Scientist: How does a small helical binder hold on to a surface of strands and loops where greasy side chains lie among hydroxyls and charges? Our target is a single-stranded DNA-binding protein from Saccharomycetales.

The target sequence: MLRLQARTFSSTARAQLAKINLIGTIGSDVTKATTSTGKEYVRYSLAVDSRSKNNDSTSWFNIACFNENQANFMSERLGKGARVYVEADVSNSLVEREDGSKYISWVLFQNNLEVVRFPKREEPAESE

The starting minibinder: SKNMEMVNAFKLLREKVSKTRDYKKGYEEMEALMKKYLGKADIDLLDRQEVIFDFYVEQLEADQ

Co-folded model of the target and the binder:
């Protein structure tokens, strides 16, 4: 009976939407970091392959996750080679370089994660 | 430019907080930066902007 009232998330959507869903392979370590306000997050890169003739064509996405449970799970159980499904918000900033050129820095902010395939040989040793 | 000035201010604050680990002061200074450059403060926006800058700085360093 409570499924119909789960729409409070709409107050954070602000009537605009920039979302992306990806299936890809984690291509970096899953690194913990902390913002200047003390919020912890994890960051990683996701590779999504796109075929074009005989060329390897890979799209790379920078992803950050502030969700504590997901971040802890990822830092402990995932790493390079894991295949995942990710739902994220799309954000960017325009940055002006010293030479006057402009660069758009894109980051995806993870909302949800599903593991498609765990990394096979990178089971971390039980860390103590 | 306005964006470059804001980027430099965030980089300086991040360096300061990483040395002191004073997150209460980090919060206060970040709020002041947002009020200065955006006219108001929204802490969730600040954290996301900082993450975007972190990725950008890392990319710049890797390109060197």
């Amino acid at each position: 009976m409570l499924r119909l009232q789960a729409r409070t998330f709409s107050s954070t959507a602000r009537a605009q939407l920039a979302k992306i869903n990806l299936i890809g392979t984690i291509g970096s370590d899953v690194t913990k970091a902390t913002t200047s306000t003390g919020k912890e997050y994890v960051r990683y890169s996701l590779a999504v392959d796109s075929r074009s003739k005989n060329n390897d064509s890979t799209s790379w996405f920078n992803i950050a996750c502030f969700n504590e449970n997901q971040a802890n799970f990822m830092s402990e159980r995932l790493g390079k080679g894991a295949r995942v499904y990710v739902e994220a918000d799309v954000s960017n900033s325009l940055v002006e370089r010293e030479d006057g050129s402009k660069y758009i820095s894109w980051v995806l902010f993870q909302n949800n994660l599903e593991v498609v395939r765990f990394p096979k040989r990178e089971e971390p040793a039980e860390s103590e | 430019s306005k964006n470059m000035e804001m980027v430099n201010a965030f980089k300086l604050l991040r360096e300061k907080v990483s040395k002191t680990r004073d997150y209460k002061k980090g919060y206060e200074e970040m709020e002041a930066l947002m009020k200065k450059y955006l006219g108001k403060a929204d802490i969730d926006l600040l954290d996301r902007q900082e993450v975007i800058f972190d990725f950008y700085v890392e990319q710049l360093e890797a390109d060197q």

Colleague: It has to cover the nonpolar patches while giving buried polar groups a partner. Every verdict on binding here comes from a predicted interface score, and the structures too are computed, not measured.

Scientist: The first trial changes the binder's S to Y at position 1 and Y to S at position 23. What happens?

Colleague: It comes out behind in the prediction. Originally, the binder's terminal S1 hydrogen-bonds to target E96, and Y23 in helix 2 rests against target T34, T37 and G38. The variant has no reliable pose, so lost ring packing is only a possible cause. The start remains the incumbent, our best design so far.

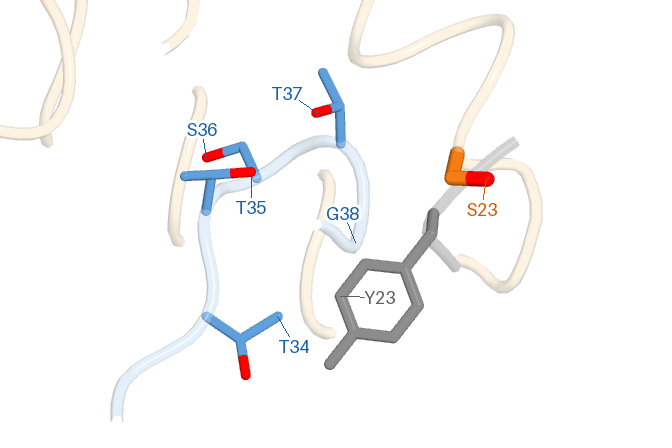
Y to S at binder position 23, with the old side chain gray, the new one orange and target T34 through G38 blue. The close-ups each come from a single predicted structure, whose polar contacts are dashed; a bond that most other predictions lack is treated as absent in the text.

Scientist: What about R to N at position 48 with F to W at position 55?

Colleague: That is predicted to bind far more weakly. In binder helix 3, R48 forms a salt bridge with target D89 and leans on F109, while F55 nestles among target R43, N62, I63 and V107. Asparagine drops the charge and tryptophan may be too bulky, but the new contacts are uncertain.

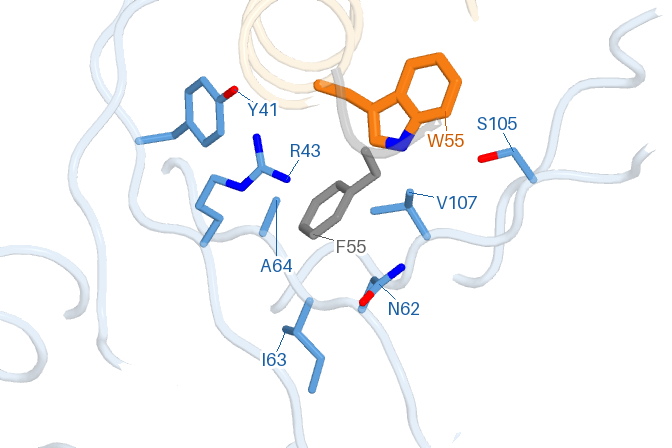
F to W at position 55, overlaid on the earlier pose near target R43, N62, I63 and V107.

Scientist: And M to K at position 30 with Q to E at position 49?

Colleague: Far inferior by the score. M30 in helix 2 lies against target T37, and Q49 in helix 3 grazes target S93. Both become charged, which could make burial costly, though no dependable pose confirms it.

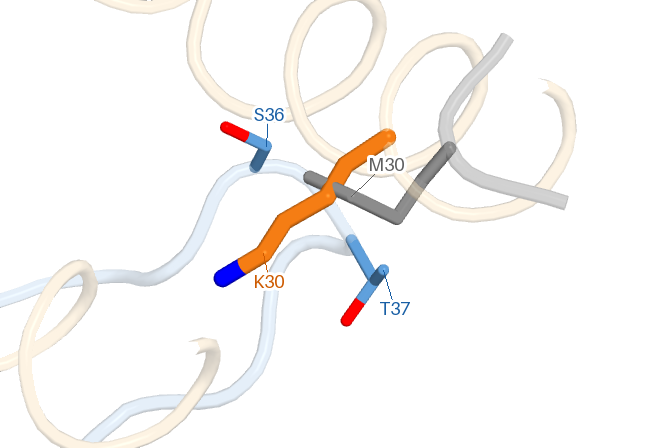
M to K at position 30, overlaid on the earlier pose beside target S36 and T37.

Scientist: How about R to Q at position 14 and V to K at position 51?

Colleague: This is expected to be a much weaker binder. R14 in helix 1 hydrogen-bonds to the backbone of target T34, and V51 in helix 3 meets the rings of target Y41, F66 and F109. The variant cannot be placed with confidence; plausibly that aromatic patch accommodates a charge poorly.

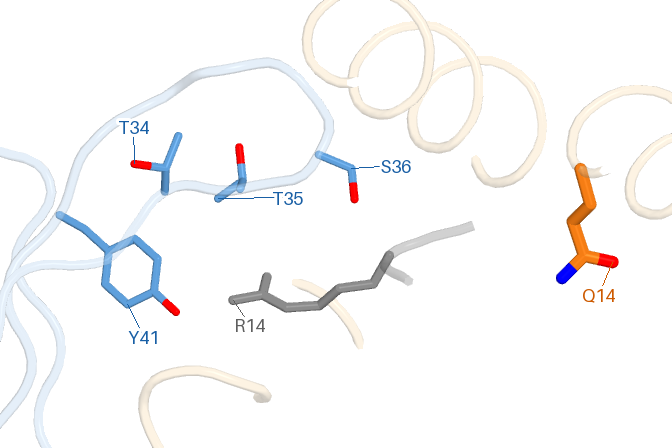
R to Q at position 14, overlaid on the earlier pose near target T34, T35, S36 and Y41.

Scientist: Suppose we take E to R at position 50 and F to P at position 55?

Colleague: The pair falls far behind in the prediction. E50 in helix 3 touches target T35 and hydrogen-bonds to both the side chain and backbone of S36. Arginine reverses its charge, while proline removes the F55 ring and may kink the helix. No trustworthy pose emerges.

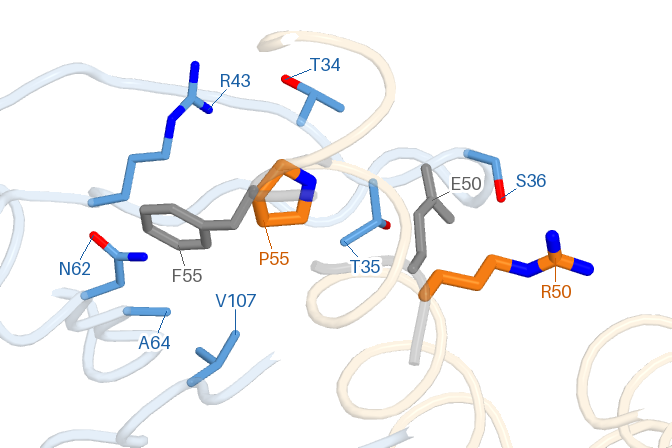
E to R at position 50 and F to P at position 55, with target T35, S36, R43 and V107.

Scientist: What of R to A at position 48 and E to D at position 58?

Colleague: Much weaker binding is predicted. Both incumbent residues form salt bridges from helix 3, R48 to target D89 and E58 to target R43. Alanine cannot do that, and aspartate may fall short, although the variant's placement is unresolved.

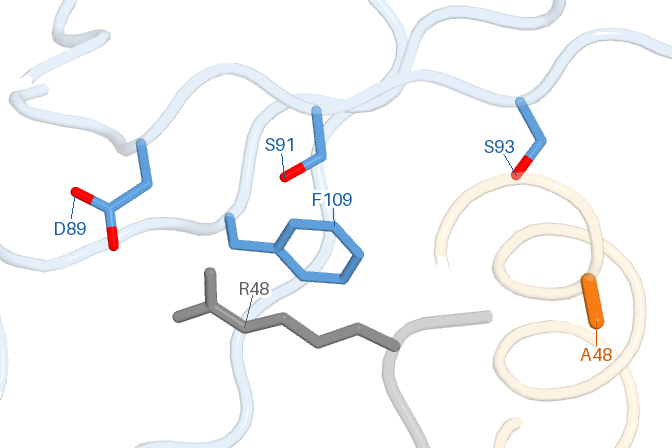
R to A at position 48, overlaid on the earlier pose near target D89 and F109.

Scientist: Next, M to Y at position 4 and M to E at position 30?

Colleague: By the score, it is greatly inferior. M4 in helix 1 contacts target E96, and M30 covers target T37; their replacements have no reliable placement. Either charge at position 30 accompanies a loss, hinting at a nonpolar preference, but neither is tested alone.

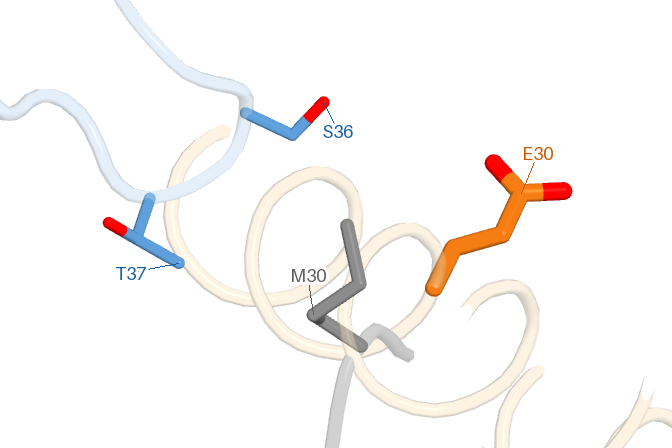
M to E at position 30, overlaid on the earlier pose beside target S36 and T37.

Scientist: How do G to K at position 26 and D to W at position 54 fare?

Colleague: The variant is expected to be a weaker binder. In helix 2, G26 brushes target S36, whereas K26 brushes T37. In helix 3, W54 gives up the aspartate's hydrogen bond to target Y41 and only skims Y41 and R43. Binder Y23 also leaves target T34 and G38, so the added bulk seems to buy little packing.

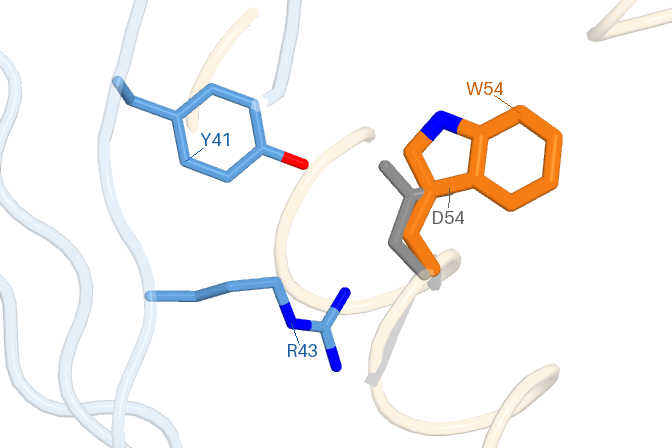
D to W at position 54, with target Y41 and R43.

Scientist: And R to L at position 48 with I to S at position 52?

Colleague: It comes out far behind in the prediction. I52 in helix 3 spreads across target strand residues including S91, V107 and F109. Small, polar serine probably cannot fill that space, and leucine cannot pair with target D89. The new pose is uncertain.

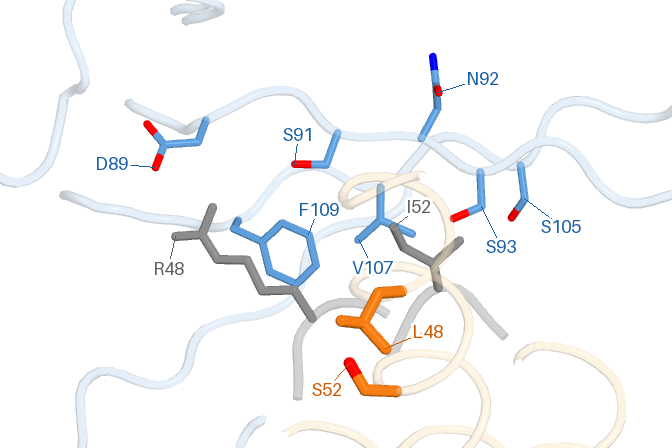
I to S at position 52 and R to L at position 48, overlaid on the earlier pose near target D89, V107 and F109.

Scientist: What follows from Y to Q at position 23 and V to K at position 51?

Colleague: The design is predicted to bind much more weakly. It loses the ring beside target T37 and again puts lysine where valine meets the target's aromatics. There is no convincing pose, but the repeat strengthens the suspicion against K51.

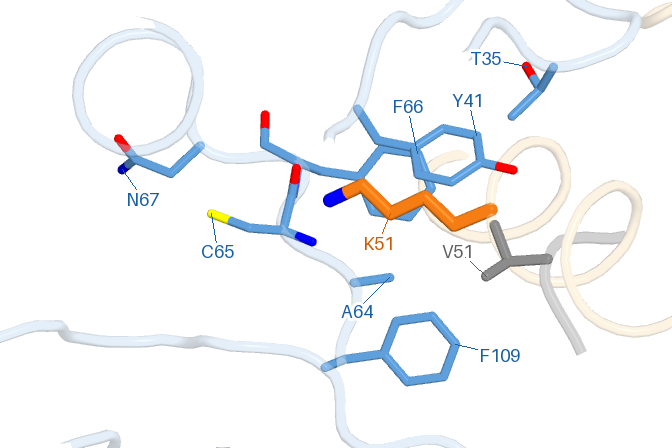
V to K at position 51, overlaid on the earlier pose near target Y41, F66 and F109.

Scientist: Then G to P at position 26 with R to L at position 48?

Colleague: Far inferior by the score, with no settled pose. Proline may distort helix 2 near target S36, and leucine offers target D89 no charge. Every replacement of R48 so far loses, though always alongside another substitution.

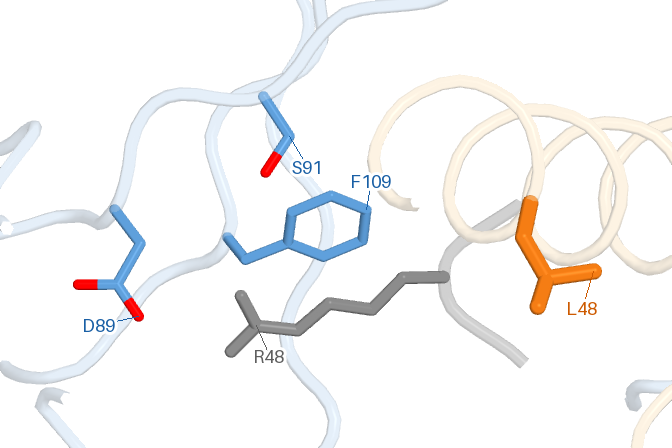
R to L at position 48, overlaid on the earlier pose near target D89, S91 and F109.

Scientist: What about Y to R at position 27 and F to D at position 53?

Colleague: This is predicted to bind far more tightly, and both substitutions enter the new incumbent. R27 in helix 2 keeps tyrosine's contact with target T37 and adds a hydrogen bond to its backbone, a natural role for a long donor. In helix 3, F53 grazes target S93, while D53 has no lasting contact. Binder Y23 and D47 gain packing on target S36 and T37 respectively, but the R14 hydrogen bond and R48 salt bridge disappear. Neither substitution can take sole credit.

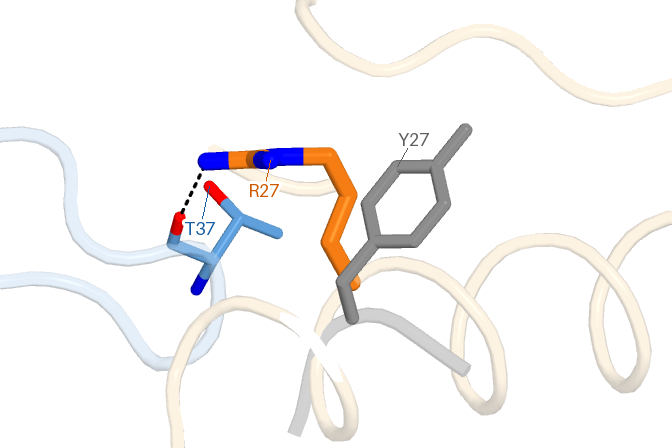
Y to R at position 27, with target T37.

Scientist: From there, K to M at position 2 and E to H at position 50?

Colleague: That lands far behind the incumbent in the prediction. Position 2 in helix 1 has no steady contact either way. H50 keeps the packing on target T35 and S36 and the backbone hydrogen bond, but loses the bond to the S36 hydroxyl. The binder shifts, and its V17 and Y23 lose contact with target S36.

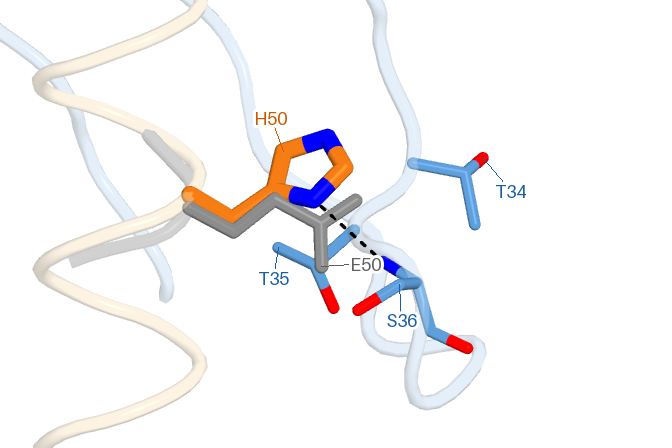
E to H at position 50, with target T34, T35 and S36.

Scientist: And K to R at position 40 with E to H at position 50?

Colleague: It is expected to be a much weaker binder. Loop position 40 makes no stable contact before or after, H50 keeps glutamate's hydrogen bonds to target S36, and binder D54 gains one to target Y41. The contacts do not explain this loss.

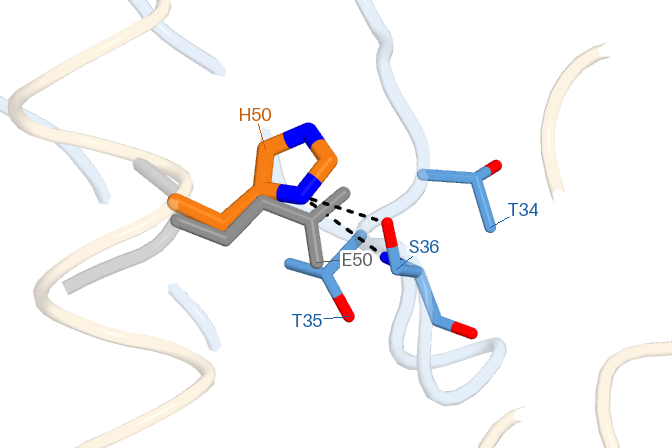
E to H at position 50, beside target T34 through S36.

Scientist: How about D to S at position 54 and Q to W at position 59?

Colleague: The score rates it far inferior. In helix 3, S54 replaces glancing contacts with a hydrogen bond to target R43, while position 59 goes from brushing target Y103 to brushing N62. The R48 salt bridge returns, but binder Y23 loses target T34 and binder D47 loses target F66. That lost packing may outweigh the polar gains.

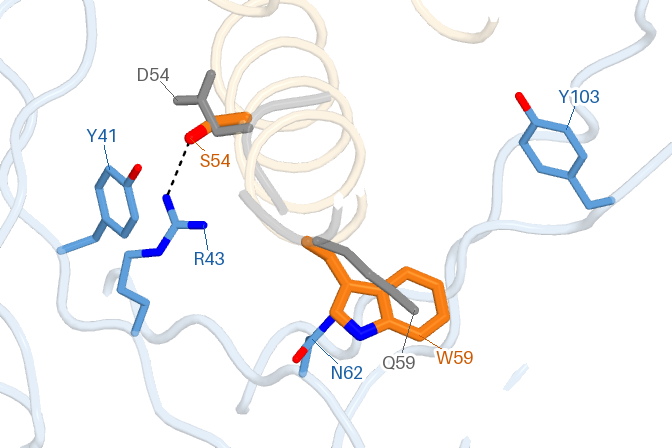
D to S at position 54 and Q to W at position 59, with target Y41, R43, N62 and Y103.

Scientist: And E to H at position 50 with D to F at position 53?

Colleague: It comes out far ahead in the prediction and becomes the incumbent. H50 preserves glutamate's contacts with target T35 and S36, and neither residue at 53 holds a steady contact. The pose shifts: binder V17 and Y23 leave target S36, binder R14 hydrogen-bonds to target S93, and binder R21 reaches target E96 and E98. Since H50 appears in losing designs with D53, its effect may depend on that helical neighbour.

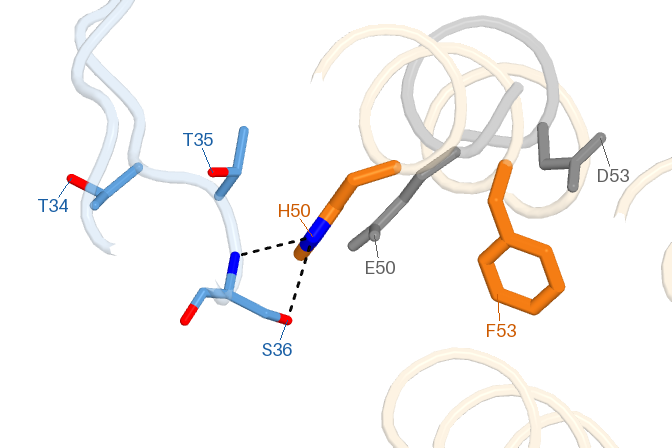
E to H at position 50 and D to F at position 53, with target T34, T35 and S36.

Scientist: Which design is best overall?

Colleague: This one, which has a confidently modelled interface and is predicted to bind far more tightly than the start. It carries R27 and H50, with position 53 back to F.

Its sequence: SKNMEMVNAFKLLREKVSKTRDYKKGREEMEALMKKYLGKADIDLLDRQHVIFDFYVEQLEADQ

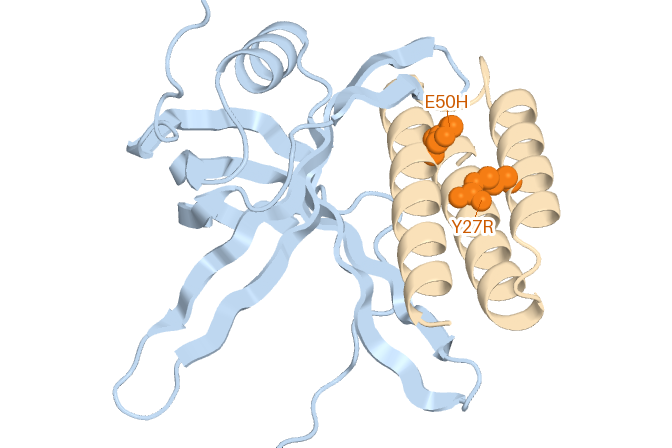
The whole final complex, with the target pale blue, the binder pale orange and side chains that differ from the start as orange spheres.

Scientist: So what does this target want from a binder?

Colleague: The predictions favor an interface carried by helix 3. Its centre is hydrophobic: V51 against target Y41, F66 and F109, with I52 and F55 against target V107. Around it, binder D47 hydrogen-bonds to target T35 and T37, H50 to target S36, and R48 and E58 pair with target D89 and R43. They favor R27, H50 and F53 as a combination, although R27 and F53 show no steady target contact in the final pose.

With the caution that substitutions always come in pairs here, the predictions argue against charge at binder positions 30 and 51, replacing R48, shrinking I52, proline within helices, and H50 alongside D53.